Editing an antibody Fv against a BRCT domain protein

The target is a BRCA1 C Terminus (BRCT) domain-containing protein from Desulfobulbaceae.

Target sequence: MSLTEYFANSENREMIASLLDLGLTIETVVQGNSENNPLEGAIFLFTGSLSQMSRNEAKQLVKDLGGRVVSGLSKKVTHLVAGEKAGSKLKKAAELGVTVVDESAFLRIVGRT

Starting Fv, numbered sequentially along each chain: VH: QVQLLESGAELARPGASVKLSCKASGYTFPNYAMQWVRQRPGQGLEWIGAIYPGNGETRYSQKFKGKATLTADTSSSTASMQLSSLASEDSAVYYCARAGPLFLYWGQGTSVTVSS VL: DIQMTQSPSSLSASLGGKVTITCKANQDVSNFVAWYQHKPGKGPRLLIYYAKLLASGISSRFSGSGSGRDYSFSISNLEPEDAATYYCLQEYSDPWTFGGGTKLEIK

Here is the predicted structure of the unmutated complex.
């Protein structure tokens, strides 16, 4: 079923309108930095080890703020979090123009500090 | 949605203390640092300090050590700042702001007026 | 304490134009710089963090750049709603410190 066929049905359109009402509330709040998803659109990659928390805890903090976590480096990554022993990904990030943040910057970004 | 609701305006005499509150809702209160910032009339913004409610850890600007005391009550999701030994230069609007990132969500501000 | 010297203190610009505001730190702050918009009667709004990252929901008309001690913030295609006071903030070390602010008027 294509998205066009799905939206041709009036019941589906009414259901989508209800979901958009919830989404409109979220979008209205986003323009003022008042939304629950302040990292929406952000794509995080973790490399190396963190000293203040486990990687799983860090990934969950990103997800709680509406961000995405990926496992591979690409130009789509907005935040490469470089812990200890980050390795060769730092050089590749520079080649791709990906922003690298250390653990201190990460903690500030997720509101720990 | 995240909301920070600050307590009402305060009128105080020199030498008194006031306690400002910041009631948080719409998020897991212990997980994010709460920052405090002030703005005196006609002046810019000044950072006062921060508290992490999850463990109670505080940080203060040296200028405000002894002046401001930050606390957090996780059962009521309320951060508080006590200002002691008030003087005319403490008259300002005081803001709470939740981190994540930085000063992302701000309260509406509490006006404190110290009258001689 | 780290001092953030923000310039200019005020400026006036035309609709559709572009402005640039600078902050210079008295020591290296390693991209720990944020930019805020502040309008009377409201709390400040985060625009840019970590020198160049756009906050969620903020127009790409806003941008930040810089490194070391020297940081810049720009607004392109100015709109009437951009009239406000803008602040840089360093969050490299305690105490976190704001620049003196830039009052932007739109003519």
């Amino acid at each position: 079923m294509s998205l066009t066929e799905y939206f041709a049905n009036s019941e589906n359109r009414e259901m989508i309108a209800s979901l958009l009402d919830l989404g409109l509330t979220i979008e209205t709040v986003v323009q003022g930095n008042s939304e629950n998803n302040p990292l929406e659109g952000a794509i995080f990659l973790f490399t190396g080890s963190l000293s203040q928390m486990s990687r799983n805890e860090a990934k969950q903090l990103v997800k709680d703020l509406g961000g995405r976590v990926v496992s591979g480096l690409s130009k789509k990554v907005t935040h490469l979090v470089a812990g200890e022993k980050a390795g060769s990904k730092l050089k590749k990030a520079a080649e791709l123009g990906v922003t690298v943040v250390d653990e201190s910057a990460f903690l500030r970004i997720v509101g720990r500090t | 949605q995240v909301q920070l609701l600050e307590s009402g305006a305060e009128l105080a005499r020199p030498g008194a203390s006031v306690k400002l509150s910041c009631k948080a809702s719409g998020y897991t209160f212990p997980n994010y640092a709460m920052q405090w910032v002030r703005q005196r009339p006609g002046q810019g913004l000044e950072w006062i300090g921060a508290i992490y409610p999850g463990n109670g850890e505080t940080r203060y600007s040296q200028k405000f050590k002894g002046k401001a005391t930050l606390t957090a009550d996780t059962s009521s999701s309320t951060a508080s700042m006590q200002l002691s030994s008030l003087a005319s230069e403490d008259s300002a609007v005081y803001y709470c702001a939740r981190a994540g990132p930085l000063f992302l969500y701000w309260g509406q501000g509490t006006s404190v007026t110290v009258s001689s | 304490d780290i001092q953030m010297t923000q310039s200019p203190s005020s400026l006036s610009a035309s609709l559709g134009g572009k402005v640039t505001i600078t902050c210079k730190a008295n020591q290296d702050v390693s991209n720990f710089v944020a930019w805020y918009q502040h309008k009377p009667g409201k709390g400040p709004r985060l625009l840019i963090y970590y020198a160049k990252l756009l906050a969620s929901g903020i127009s790409s008309r806003f941008s930040g750049s810089g490194s070391g001690r020297d940081y810049s913030f720009s607004i392109s295609n100015l709109e009437p709603e951009d009239a406000a006071t803008y602040y840089c903030l360093q969050e490299y070390s305690d105490p976190w410190t704001f620049g003196g602010g830039t009052k932007l008027e739109i003519k």

All structures and binding outcomes here are computed predictions, not measurements.

The first step makes VH Y32L in CDR-H1 and VH L104D in CDR-H3. Tyr32 rests on target Leu65 and Gly111, and Leu104 on target Asn33 and Pro38. Of the two designs, the parent is the better predicted binder. The pose moves, Leu32 keeps only Gly111, and Asp104 has no stable partner, suggesting that lost nonpolar packing is the cost.

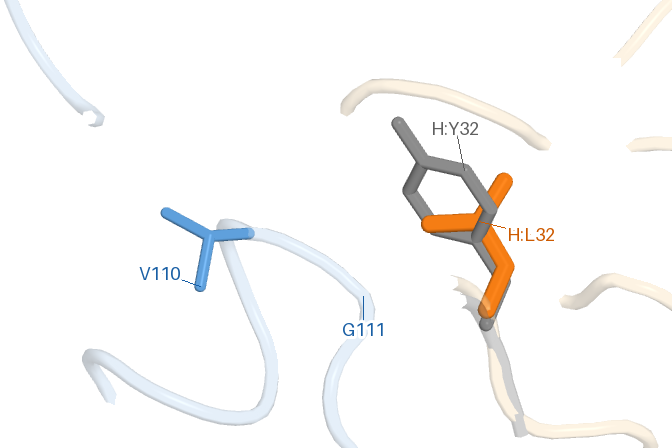
VH Y32L beside target Val110 and Gly111, with the parent overlaid on the new pose, the old side chain gray, the new orange and the target blue. Throughout, dashed lines are the polar contacts of just the one model drawn; a bond that most other predictions lack is treated as absent in the text.

Next, VL F32I replaces a CDR-L1 ring lying against target Ser104, Ala105 and Arg108. The modelled hold on the target is about unchanged, and the parent stays. Ile32 only grazes Ala105 and Arg108. That arginine loses its salt bridge to VL Glu91 but gains a hydrogen bond to the VL Tyr92 backbone, which may compensate.

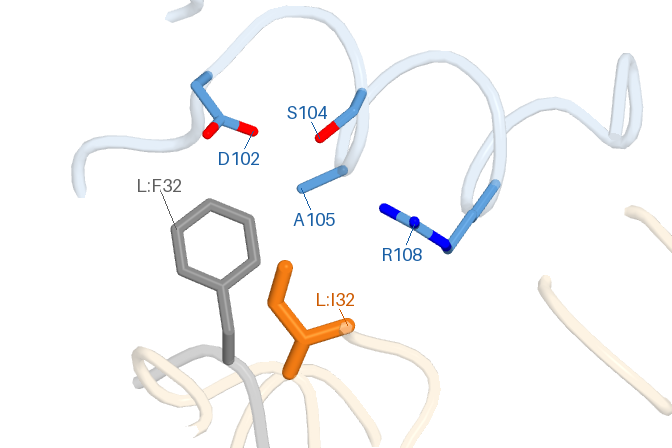
VL F32I beside target Ser104, Ala105 and Arg108.

VL F32W enlarges the same ring, while VH Q35D alters a CDR-H1 glutamine hydrogen-bonded to the backbone of target Thr113. The variant is predicted to bind about as strongly as the parent, which is kept. Trp32 meets target Ala105 and Arg108, Asp35 has no lasting contact, and the shifted pose loses other CDR-H1 contacts. Why those losses cost so little is unclear.

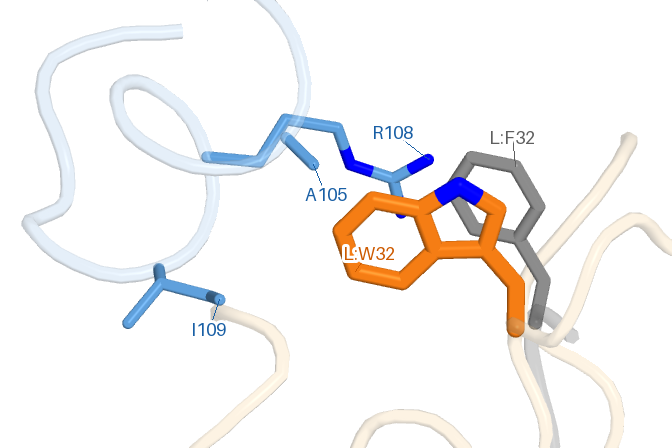
VL F32W beside target Ala105, Arg108 and Ile109, with the parent overlaid on the new pose.

VH A99T changes a CDR-H3 alanine that sits against target Gly111. It yields a binder expected to grip about as firmly, so the parent remains. Thr99 makes no persistent contact, suggesting that this small patch of packing is dispensable.

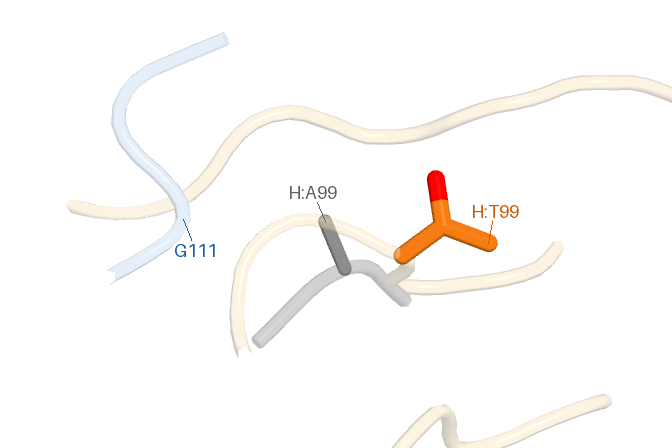
VH A99T beside target Gly111.

The next step pairs VH E57I in CDR-H2 with VH G100R in CDR-H3. Glu57 has no steady partner, while Gly100 lightly brushes target Pro38, Leu65 and Arg108 through Gly111. The modelled interface binds far worse. Arg100 presses on that stretch and bonds to the Arg108 backbone, but the pose moves and CDR-H1 loses contacts with target Gly111 and Thr113. The long side chain probably displaces its neighbours.

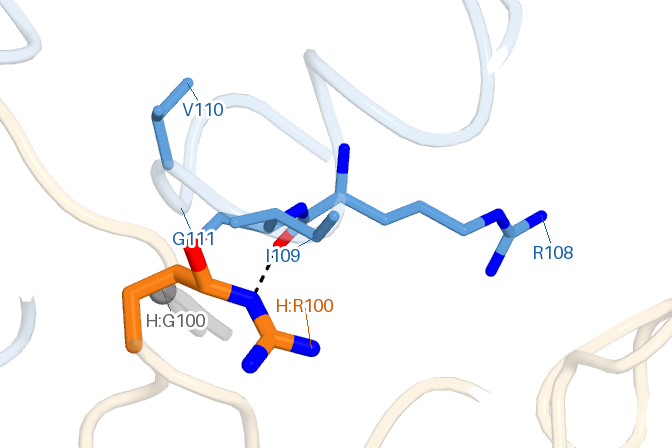
VH G100R beside target Arg108 through Gly111.

VL A55I in CDR-L2 comes with VL W96Y in CDR-L3. Ala55 just reaches target Asn33, and Trp96 lies against target Arg108. Think of this pair as a predicted upgrade to binding; it becomes the parent. Tyr96 hydrogen-bonds to Arg108, although the VL Glu91 salt bridge is lost. Ile55 grazes target Pro38, and adjacent VL Ser56 gains a backbone hydrogen bond with that proline and packing against target Glu40. Either edit could be responsible.

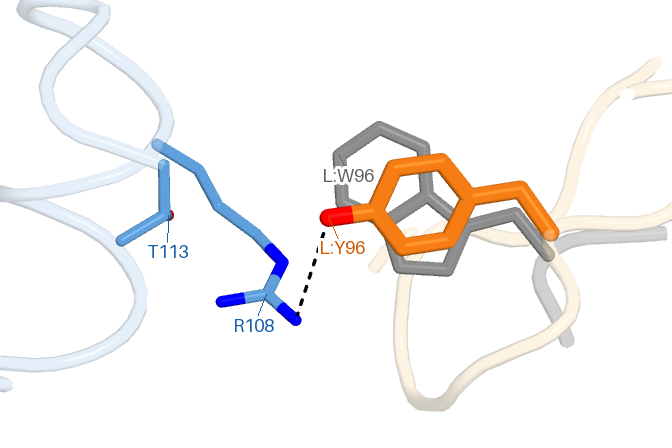
VL W96Y beside target Arg108 and Thr113.

VH Y52L and VL Y49V follow. Tyr52, in CDR-H2, touches and hydrogen-bonds to target Arg112. Framework Tyr49 lies against target Leu39 and Ile109 and hydrogen-bonds to target His79. Between parent and variant, the parent is predicted to be by far the better binder. In a shifted pose, Leu52 still meets Arg112 but Val49 loses its partners. The aliphatic replacements may lack the necessary reach and hydroxyl groups.

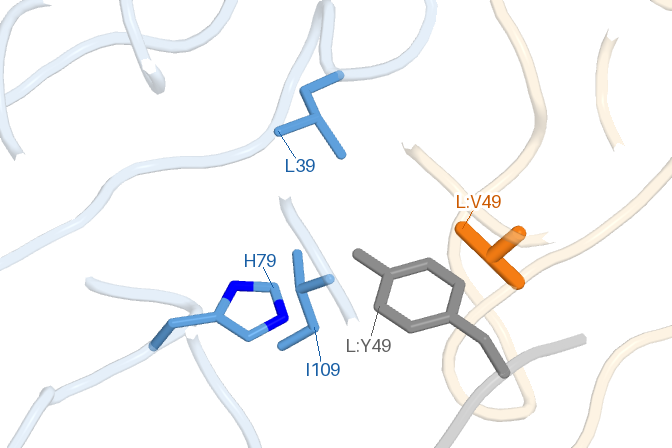
VL Y49V beside target Leu39, His79 and Ile109.

VH G100P and VH L104Q change the CDR-H3 glycine that skims the target and the leucine resting on target Pro38. The variant's computed hold is far weaker. Gln104 retains Pro38, and Pro100 meets target Leu65, Val110 and Gly111, but the binder shifts and VH Tyr32 loses the latter two. Proline may crowd the site or restrict the loop's backbone.

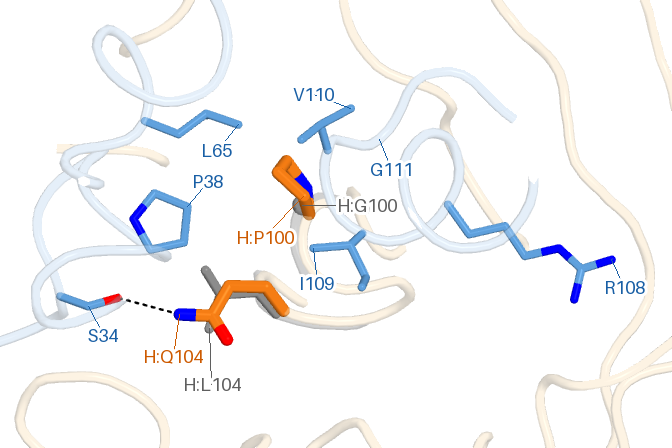
VH G100P and L104Q near target Pro38, Leu65, Val110 and Gly111, with the parent overlaid on the new pose.

VL Y49L removes the tyrosine spanning target Leu39, His79 and Ile109, while VL I55W enlarges a residue grazing target Pro38. The variant is predicted to bind far less strongly than the parent. No reliable pose emerges, so contacts cannot explain the result, though losing the tyrosine and adding bulk are both plausible causes.

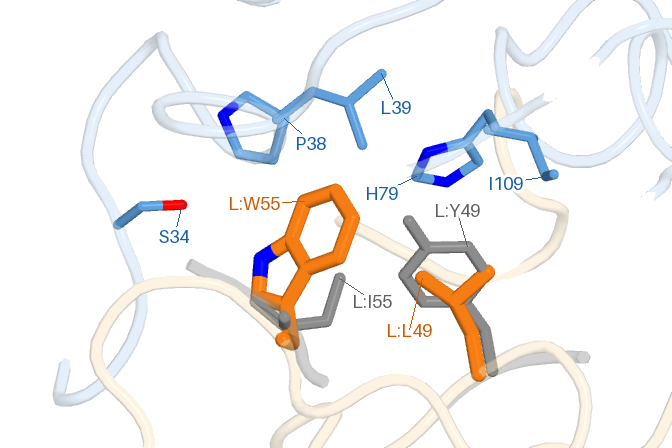
VL Y49L and I55W, overlaid on the parent's pose, near target Pro38, Leu39, His79 and Ile109.

VH G100L and VL I55V alter two light contacts, the glycine's along target Arg108 through Gly111 and the isoleucine's at target Pro38. They yield a binder expected to grip far less firmly. Its placement is uncertain, but leucine may need room that the glycine site lacks.

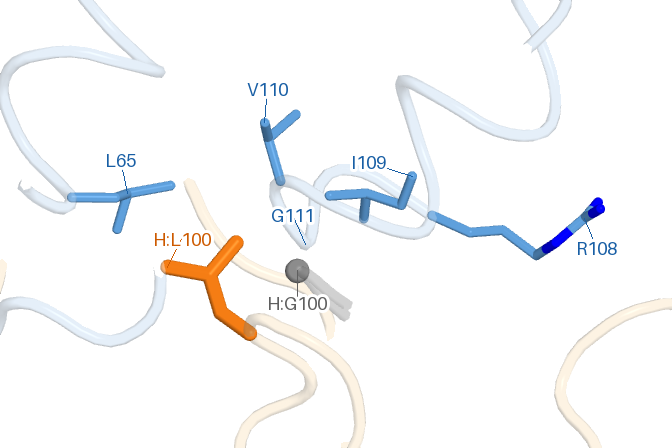
VH G100L beside target Leu65 and Arg108 through Gly111.

VH Y52R and VL Y49S replace the tyrosines bonded to target Arg112 and His79, respectively. This interface is predicted to bind far worse. The pose changes, with Arg52 bonding to the Arg112 backbone and touching target Thr113, while Ser49 merely skims target Pro38. Every variant lacking VL Tyr49 so far has fared badly, which implicates it, although each carries a second edit.

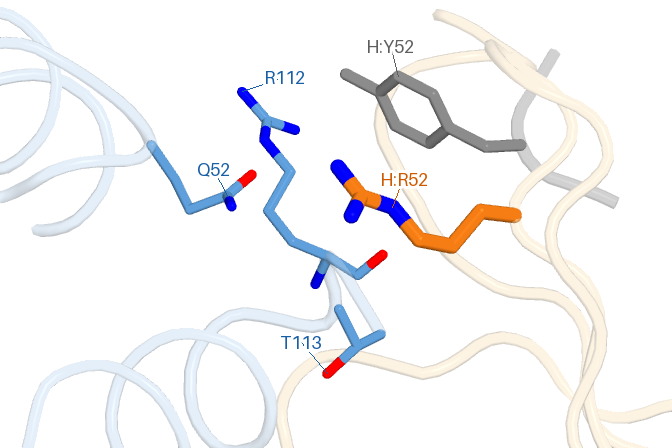
VH Y52R beside target Gln52, Arg112 and Thr113.

VH G100S, alone, adds a small side chain where glycine brushes target Leu65, Val110 and their neighbours. It amounts to a large downgrade in predicted binding. Ser100 settles against those two residues, while VH Tyr32 loses Val110 and VH Val2 loses its backbone bond to target Asn36. This isolated edit suggests that the site needs glycine's tiny size or backbone freedom.

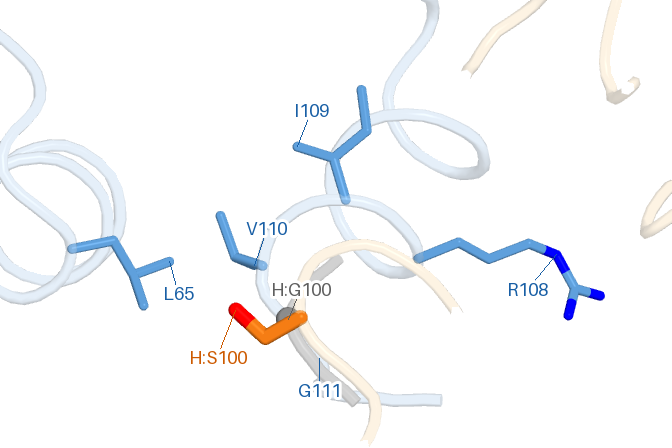
VH G100S beside target Leu65 and Arg108 through Gly111.

VL Y50I changes a CDR-L2 ring resting on target Thr99, Val101 and Ala105, and VL Y96L replaces the tyrosine bonded to target Arg108. Neither design is clearly the better predicted binder, so the parent stays. Ile50 meets target Thr99 and Ile109, while Leu96 scarcely reaches Arg108. The new nonpolar contact may offset the losses.

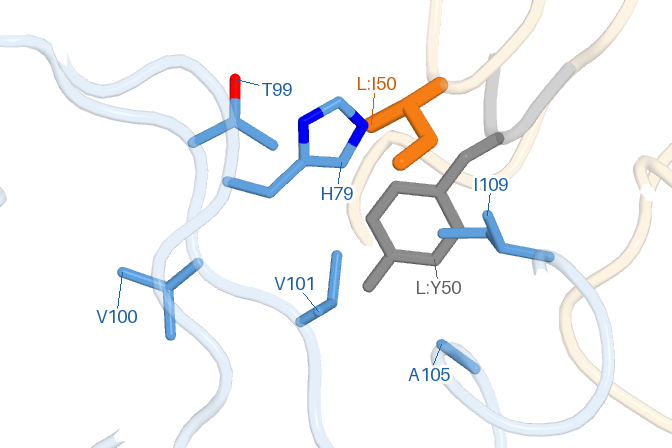
VL Y50I beside target Thr99, Val101, Ala105 and Ile109.

VH R98Y, in CDR-H3, accompanies VL S56K, in CDR-L2. Arg98 grazes target Leu65, while Ser56 sits against target Pro38 and Glu40 and shares a backbone hydrogen bond with the proline. The modelled hold is far weaker. Tyr98 makes only glancing contacts, and Lys56 keeps Glu40 alone. Losing the backbone bond is a plausible cause, though the VH edit may contribute.

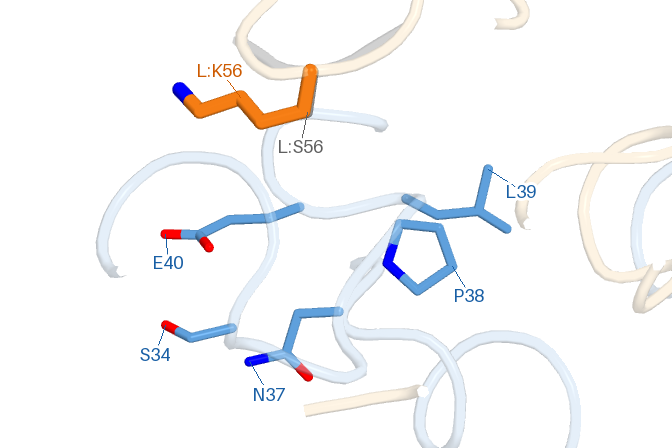
VL S56K beside target Asn37 through Glu40.

VH A99F puts a ring where alanine meets target Gly111. The variant is computed to bind far less strongly than the parent. It has no trustworthy pose, but since threonine was tolerated earlier, a size limit seems likely.

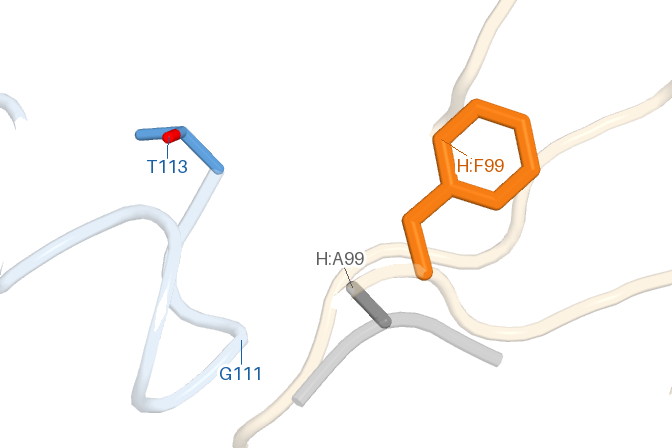
VH A99F, overlaid on the parent's pose, beside target Gly111 and Thr113.

VH Y52E replaces the tyrosine on target Arg112, and VL S56H the serine on target Pro38 and Glu40. The resulting binder is predicted to grip less firmly. Despite its complementary charge, Glu52 only brushes Arg112 and neighbouring Thr113. His56, like lysine, keeps Glu40 but loses Pro38, suggesting that larger residues hinder the backbones' close approach.

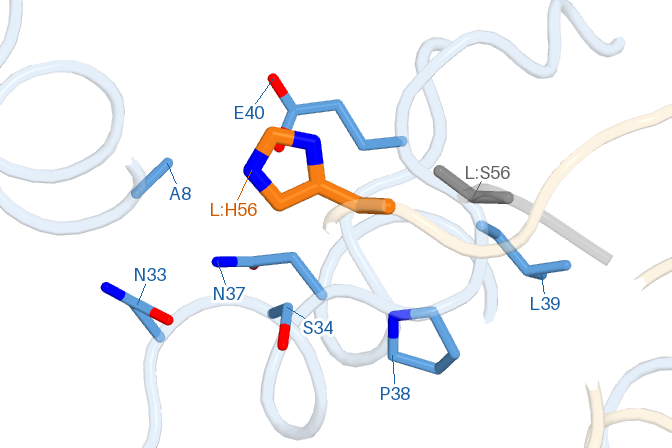
VL S56H beside target Asn37 through Glu40.

VH N31K in CDR-H1 joins VL L53F in CDR-L2. Asn31 hardly reaches target Gly111, and Leu53 rests on target His79 and Thr99. The modelled interface binds better, and both edits enter the parent. Lys31 forms a salt bridge with target Asp64, while Phe53 keeps leucine's partners and adds target Thr78. Charge pairing, broader packing or both could explain the gain.

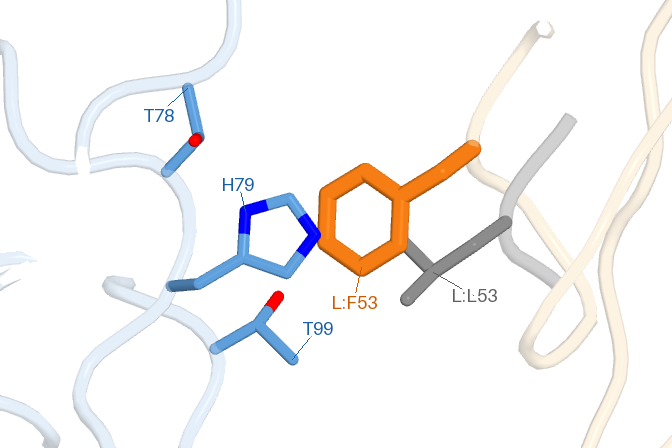
VL L53F beside target Thr78, His79 and Thr99.

VL F32S removes the ring lying against target Ser104, Ala105 and Arg108. Count it as a predicted upgrade to binding, and it is carried forward. Ser32 only grazes Ala105, so the contacts do not explain the gain, nor why isoleucine brought none in an earlier parent.

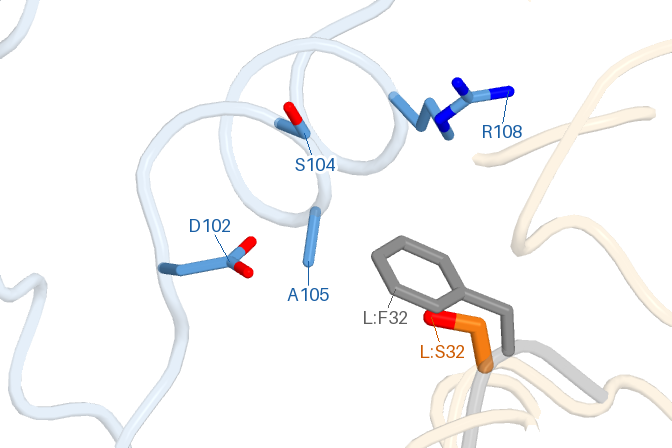
VL F32S beside target Ser104, Ala105 and Arg108.

The best design overall carries VH N31K and VL F32S, L53F, A55I and W96Y, and is predicted to bind far better than the starting Fv.

Final sequence: VH: QVQLLESGAELARPGASVKLSCKASGYTFPKYAMQWVRQRPGQGLEWIGAIYPGNGETRYSQKFKGKATLTADTSSSTASMQLSSLASEDSAVYYCARAGPLFLYWGQGTSVTVSS VL: DIQMTQSPSSLSASLGGKVTITCKANQDVSNSVAWYQHKPGKGPRLLIYYAKFLISGISSRFSGSGSGRDYSFSISNLEPEDAATYYCLQEYSDPYTFGGGTKLEIK

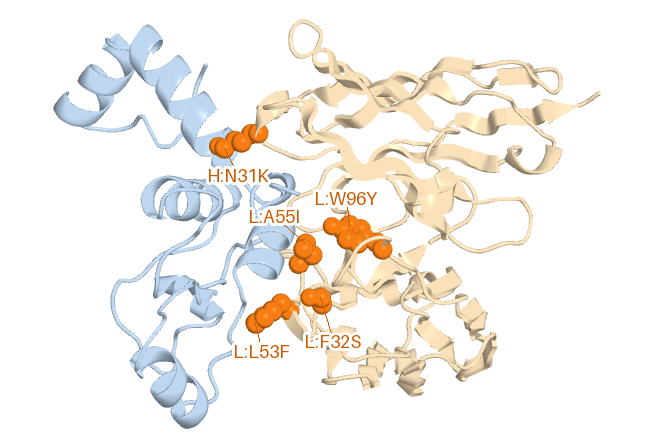
The final complex, with the target pale blue, the binder pale orange and the side chains that differ from the start as orange spheres.

The predictions favor a binder that lies close against target Arg108 through Thr113. In VH, that means glycine at 100 and a small residue at 99, alongside the packing of Tyr32 and the hydrogen bonds of Ala33 and Gln35. The best design also places VH Tyr52 and Glu57 on target Arg112, nonpolar VH Leu104 on target Pro38, and positive VH Lys31 opposite target Asp64.

In VL, they favor Tyr49 spanning target Leu39, His79 and Ile109, an aromatic residue at 53, Ile55 and small Ser56 beside target Pro38, and Tyr96 at target Arg108. These preferences come from paired edits, so individual credit is uncertain, and VL positions 50 and 96 tolerate aliphatic replacements together. VL position 32 does well with serine despite making little contact.

The changes to avoid, by these predictions, are any side chain at VH 100, a large ring at VH 99 and, more tentatively, bulk at VL 56 or replacing VL Tyr49 or VH Tyr52.